The target, Immunity protein 8 of a Pseudomonas polymorphic toxin system: MSITNPKVIDIWAIPKSAPDSLLLIMVDPLEWGDEAAHSEHLLLLQEKINTYITFIESEEIYSEIPDACGKHLIIRVLGLHELPEQVDWFFKRIIEILHERSIGFDFELKVKEEAPSL

The starting binder, a nanobody (VHH): DVQLVESGGGLVQPGGSLRLSCAASGFSSSIKTSGWFRQAPGKEREFIGAIDLGTGTPFYAISEKGRFTISRDNSKNTLYLQMNSLRPEDTAVYYCAKSSYSFVYFPGYADYWGQGTLVTVSS

Here is the predicted structure of the unmutated complex.
Amino acid sequence: MSITNPKVIDIWAIPKSAPDSLLLIMVDPLEWGDEAAHSEHLLLLQEKINTYITFIESEEIYSEIPDACGKHLIIRVLGLHELPEQVDWFFKRIIEILHERSIGFDFELKVKEEAPSL
Amino acid sequence: DVQLVESGGGLVQPGGSLRLSCAASGFSSSIKTSGWFRQAPGKEREFIGAIDLGTGTPFYAISEKGRFTISRDNSKNTLYLQMNSLRPEDTAVYYCAKSSYSFVYFPGYADYWGQGTLVTVSS
Repeated sequence: MSITNPKVIDIWAIPKSAPDSLLLIMVDPLEWGDEAAHSEHLLLLQEKINTYITFIESEEIYSEIPDACGKHLIIRVLGLHELPEQVDWFFKRIIEILHERSIGFDFELKVKEEAPSL
Repeated sequence: DVQLVESGGGLVQPGGSLRLSCAASGFSSSIKTSGWFRQAPGKEREFIGAIDLGTGTPFYAISEKGRFTISRDNSKNTLYLQMNSLRPEDTAVYYCAKSSYSFVYFPGYADYWGQGTLVTVSS
């Protein structure tokens, strides 16, 4: 369950706040590192996103997740690390590509909730 | 004391259903997610699904193919796993987990574990 396993669909959900939507979620636990590491990281994301698009467009999603029928589909990247500004172009391009296919796309930063330690 | 106690495991025939319960006590508001994992003999602990305790949204691993449903009863501080259309490959020890992260998709992000409840699916 990670972008390091790019041929697998990780997680799905139907949000309580948007019950007409279905999220297909991928988990990106990787640190971004230096510029050389950015290129490899983006290639993993691209391969994983292509797997998700194929899962949707082959209609395999409807046999695997019957509740997806009739939903607005959204691909979400859950990242454990903030996006460097140097990679914003990638995410903007993916949004445009998927918008043309009526598929939502977004990124969500997930950190441990800041609760009192005590 | 912080405790998670799973129950509801047992022997069931293929095609059957079971509902597992996870009773929680002693947890603070810093806990943000709760979920289910399973471990078959000789295998790694596998994520099944989790619920965001703030929104109530359940999240599921794709491998369950919609056979499992996670719900909760906040008045009893209890998490449920409804398992339908059970198969022999569902035989495992089922674990409840809680996390202060907004997600608990990997075992390493769980802060607390129950002792587990055994589910056996056999004819």

Structures and outcomes here all come from computational prediction, not measurement. Residues are numbered sequentially along each chain, not by an antibody scheme.

At the starting site, binder F59 lay against target I11, A13 and I25, and binder Y60 paired backbones with target W12. Framework residues F47, I62 and K65 extended this surface. CDR2 reached the target's P15–K16 loop, while CDR3 covered hydrophobic target residues, including V27, L78 and L80, and touched the target's C-terminal tail at K110 and K112. Each candidate was made from, and compared with, the best design so far, called the reference.

## Candidate 1

T57->G with P58->M was predicted to be damaging. Binder T57 had rested on target P15 and hydrogen-bonded to the K16 backbone, whereas P58 only grazed the target. Glycine has no side chain for that role, but without a reliable pose for the candidate, the cause remained uncertain.

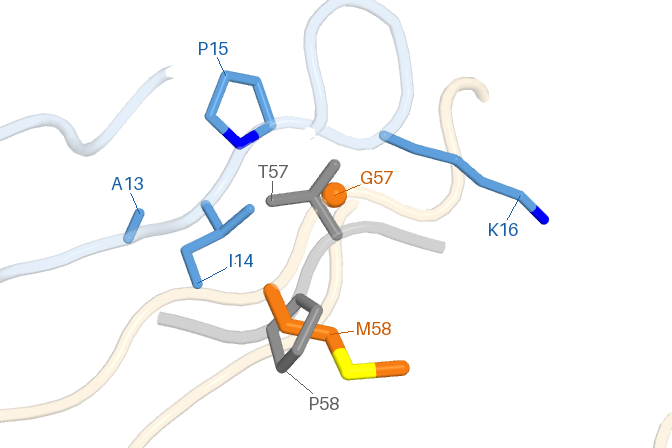
T57->G and P58->M, with old side chains in gray, new ones in orange and target A13 to K16 in blue. These views use one predicted model apiece and draw its polar contacts as dashes; the discussion ignores those that don't recur across predictions.

## Candidate 2

With G56->Q and T57->I, the modelled interaction got weaker. Isoleucine keeps threonine's branching but lacks its hydroxyl, so the bond to target K16 may have been lost. The binder could not be placed confidently enough to check.

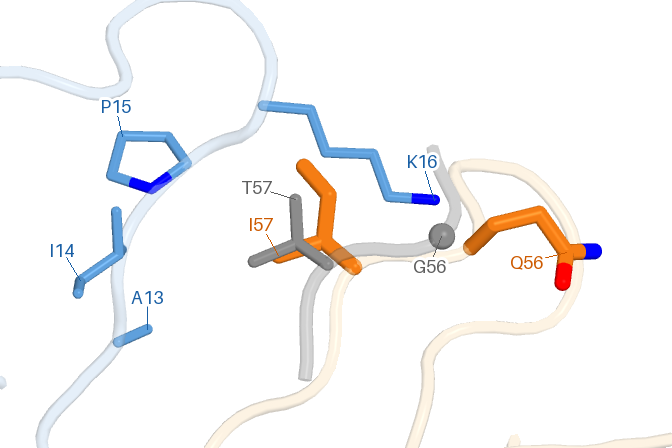
G56->Q and T57->I beside target A13 to K16.

## Candidate 3

T55->Y, G56->R and Y109->N together weakened the modelled interaction. No dependable pose emerged. Arginine near target K16 could be repelled, and asparagine would probably replace binder Y109 poorly against target L80.

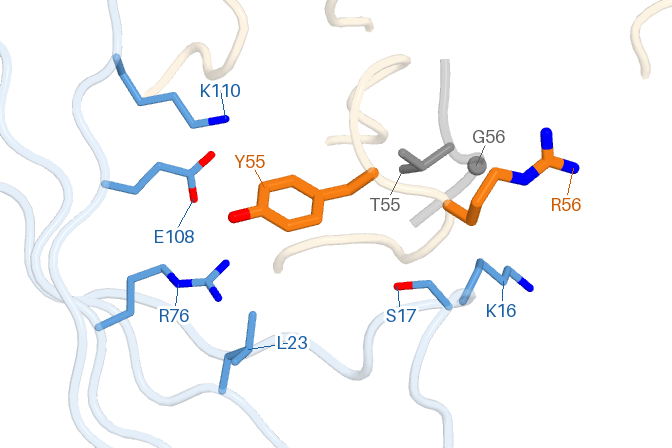
T55->Y and G56->R laid onto the reference pose, with target residues including K16 and S17.

## Candidate 4

K32->R with T55->E was predicted to be highly advantageous. Binder R32 added a salt bridge to the existing contact with target E113. Where T55 had only brushed target K16, the longer E55 lay against K16 and S17 and hydrogen-bonded to the serine's backbone and side chain. Either substitution could have contributed, and both entered the new reference.

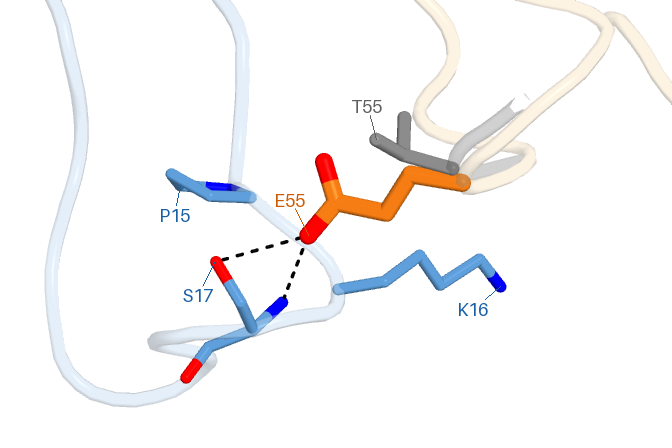
T55->E beside target P15, K16 and S17.

## Candidate 5

The modelled interaction got stronger with R32->K and P58->I, and both were carried forward. The contacts did not explain this: binder K32 had no steady partner in place of arginine's salt bridge, and I58, like proline, only skimmed target W12 to I14.

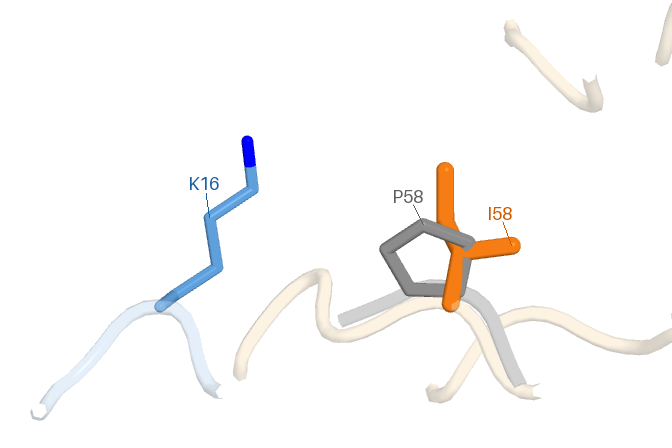
P58->I near target K16.

## Candidate 6

Y101->I and S102->F made the modelled interaction much weaker. Binder I101 still touched target K112, and F102 added target L78. However, binder Y105 lost that same leucine, and binder F103 left target L80 and K110. The new ring may have displaced its neighbours.

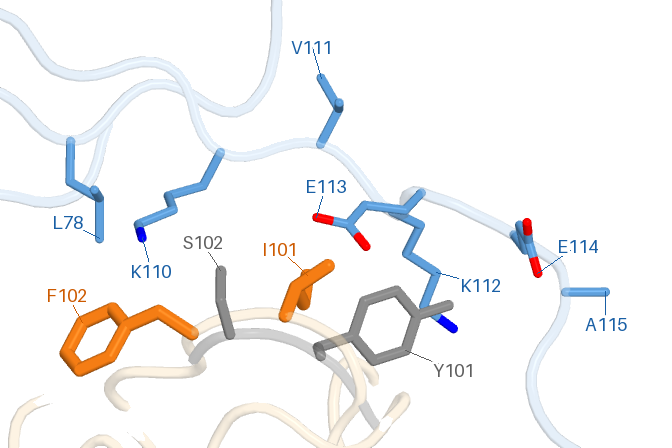
Y101->I and S102->F with target L78 and K110 to A115.

## Candidate 7

S100->G, S102->N and Y105->E were predicted to be advantageous, and this candidate became the reference. Binder G100 formed a backbone hydrogen bond with target E113, where serine had made no lasting contact. Binder N102 kept serine's contact with target K110 and bonded to the backbones of L109 and V111. Binder E105 gave up tyrosine's contacts with target I11 and L78 but formed a salt bridge with K110, while binder F103 moved onto target I11.

CDR3 thus appeared to match both the backbone and the charge of the tail, though no substitution was isolated. In this reference, binder K32 also formed a salt bridge with target E113.

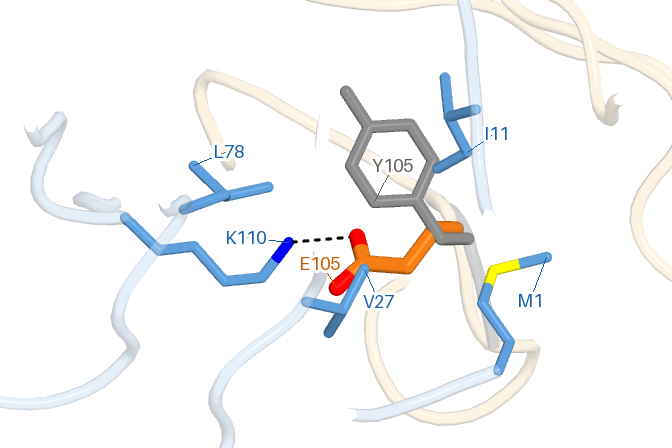
Y105->E among target M1, I11, V27, L78 and K110.

## Candidate 8

K32->M with N102->G was predicted to be severely damaging. Uncharged methionine lost the salt bridge to target E113. Glycine lost asparagine's bonds to target L109 and V111, and binder Y101 slipped off target K110 and V111. Both changes plausibly loosened the hold on the tail.

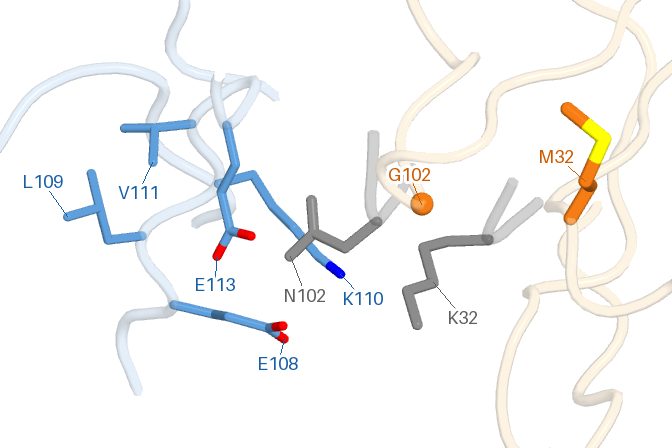
K32->M and N102->G with target E108 to V111 and E113.

## Candidate 9

Combining T57->I, F59->L and G100->Y left the modelled interaction far weaker. With no trustworthy pose, the possible causes were the missing hydroxyl near target K16, a smaller side chain against target I11, A13 and I25, and new bulk near target E113.

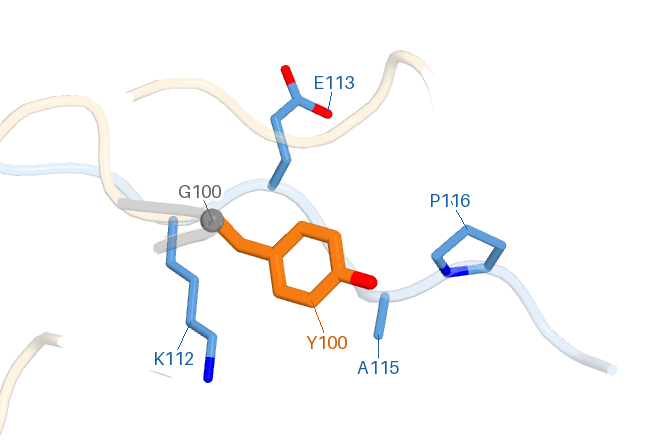
G100->Y with target K112, E113, A115 and P116.

## Candidate 10

The modelled interaction got much weaker with K32->R and Y101->Q. Arginine kept the salt bridge to target E113, but glutamine hardly met the tail, where tyrosine had covered K110 to K112. Binder G100 and N102 also lost hydrogen bonds to the target backbone, suggesting that the ring had steadied its neighbours.

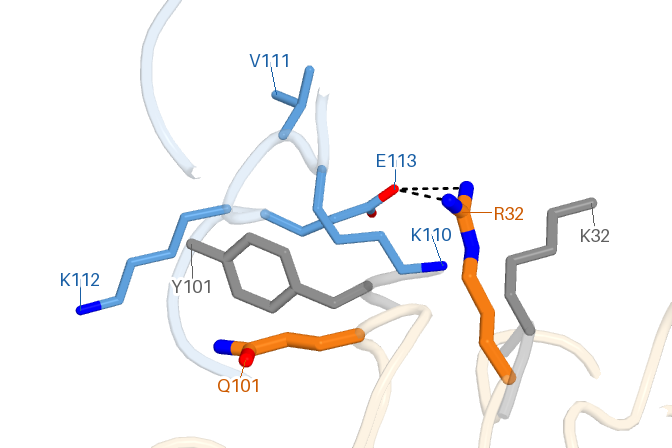
K32->R and Y101->Q beside target K110 to E113.

## Candidate 11

K32->H, G56->R and N102->R were predicted to be very damaging. Histidine lost target E113. Binder R102 exchanged asparagine's hydrogen bonds for a salt bridge with target E108, but sat near the like charge of target R76. Binder R56 scarcely reached target K16, while adjacent E55 lost its contact with that lysine and one bond to target S17.

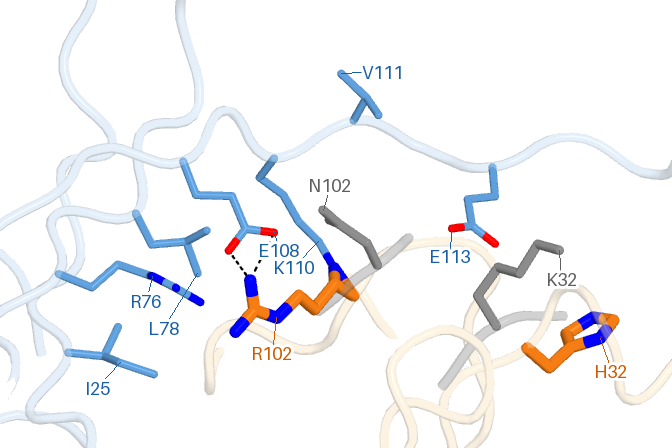
K32->H and N102->R with target residues including R76, E108 and E113.

## Candidate 12

E55->T and Y101->M greatly weakened the modelled interaction. The shorter threonine gave up the bonds to target S17, and methionine retained only target K112 of tyrosine's partners. As with glutamine at 101, binder G100 and N102 lost bonds to the tail, again consistent with a supporting role for the ring.

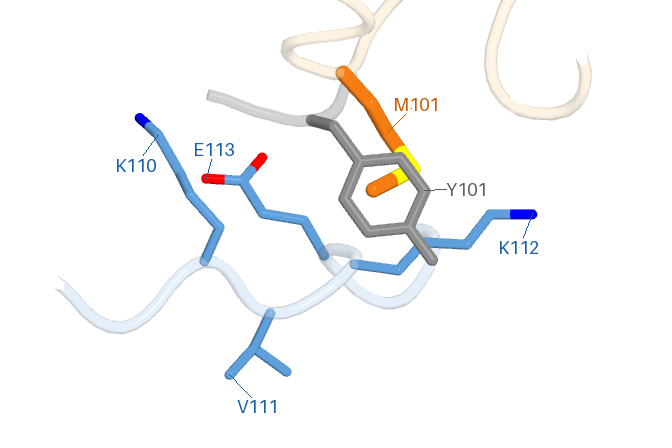
Y101->M beside target K110 to E113.

## Candidate 13

With G56->E and F103->L, the modelled interaction became far weaker. Binder E56 gained a salt bridge with target K16, but E55 lost contacts there and at target S17. Binder F103 had nestled against target I11, I25 and L78, whereas leucine held no steady contact, perhaps for lack of reach. The new charge pair evidently did not compensate.

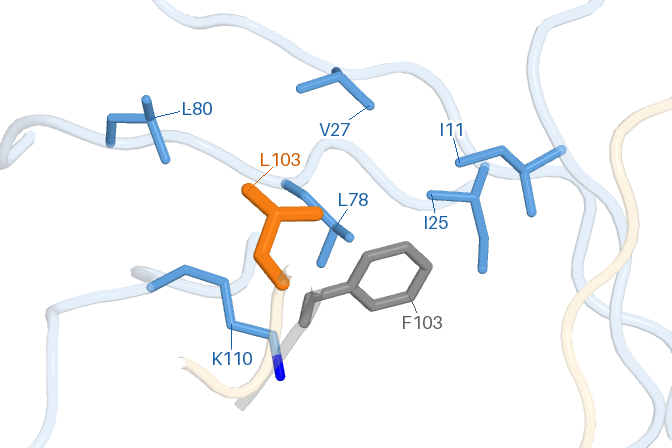
F103->L among target residues including I11, I25 and L78.

## Candidate 14

Y101->F with N102->R was predicted to be strongly damaging. Phenylalanine preserved tyrosine's contacts with target K110 to K112, while arginine lost asparagine's hydrogen bonds and merely grazed target V111. That pointed toward position 102, although a role for the tyrosine hydroxyl could not be excluded.

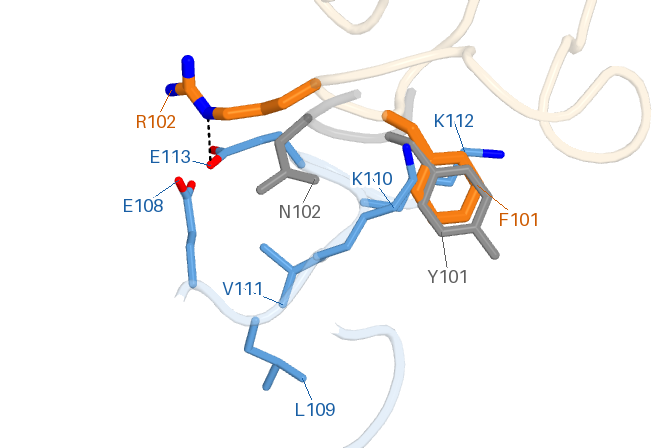
Y101->F and N102->R along target E108 to E113.

## Candidate 15

T57->K and F59->W produced a much weaker modelled interaction. The pose was too uncertain to read. Lysine may have lost threonine's hydrogen bond while facing the positive target K16, and tryptophan may have been too large for the patch at target I11, A13 and I25.

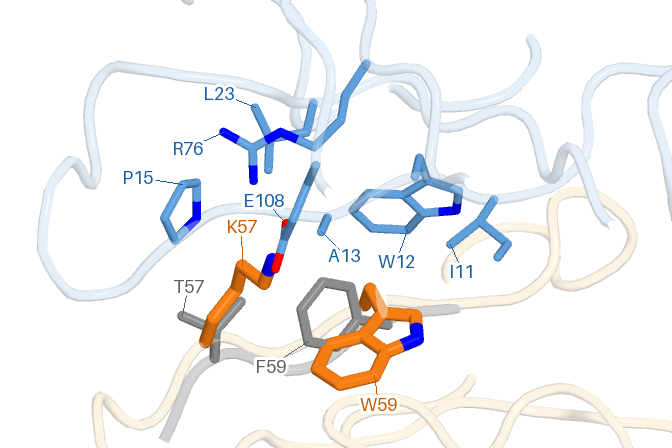
T57->K and F59->W with target residues including I11, A13 and P15.

## Candidate 16

G100->Y with Y109->E was predicted to be damaging. Binder Y100 reached target A115 and P116 but lost glycine's backbone bond to E113. Binder E109 traded contact with target L80 and K110 for a salt bridge with K112. Binder Y101 and N102 also lost part of their hold, so the new contacts seemed to come at the expense of the fit along the tail.

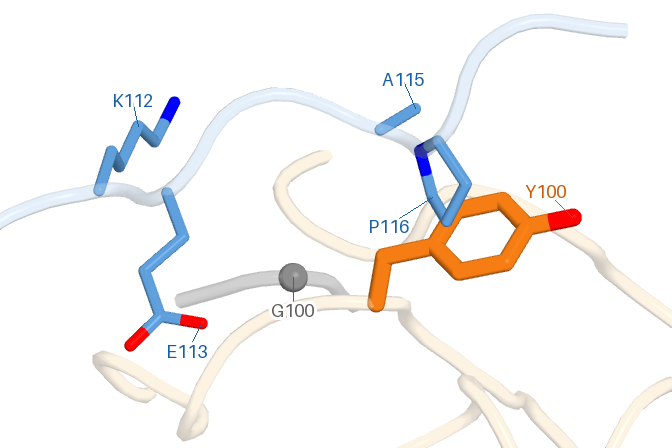
G100->Y beside target K112, E113, A115 and P116.

## What the predictions favor

Candidate 7 was the best of the series. It carried T55->E, P58->I, S100->G, S102->N and Y105->E, and its modelled interaction was much stronger than that of the start.

Its sequence: DVQLVESGGGLVQPGGSLRLSCAASGFSSSIKTSGWFRQAPGKEREFIGAIDLGEGTIFYAISEKGRFTISRDNSKNTLYLQMNSLRPEDTAVYYCAKSGYNFVEFPGYADYWGQGTLVTVSS

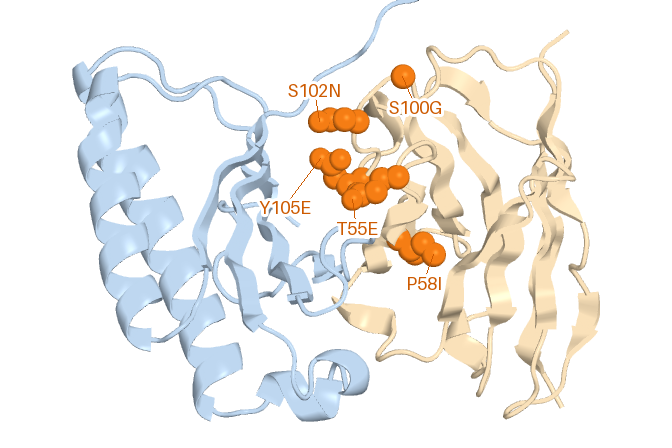
The whole final complex, with the target in pale blue, the binder in pale orange and side chains that differ from the start as orange spheres.

The predictions favor a binder that covers the target's hydrophobic strand residues and hydrogen-bonds along its tail. Because substitutions always came in groups, the preference at each position is an inference. For the strands, the favored side chains were phenylalanines at binder 59 and 103. Binder F47, Y60, I62, K65 and F106 also carried the interface but were never varied.

Along the tail, the favored binder had glycine at 100, an aromatic ring at 101 and asparagine's small amide at 102, with Y109 against target L80 and K110. Binder K32, E105 and D111 complemented the charges of target E113, K110 and K112, respectively. At the target's P15–S17 loop, the predictions favor the hydrogen-bonding E55 and T57, with glycine between them.

The changes to avoid, by these predictions, are replacing binder T57, adding bulk at 56 or 100, resizing F59 or N102, and removing the rings at 101, 103 or 109. A new salt bridge deserves caution when it costs existing packing or hydrogen bonds to the target's backbone.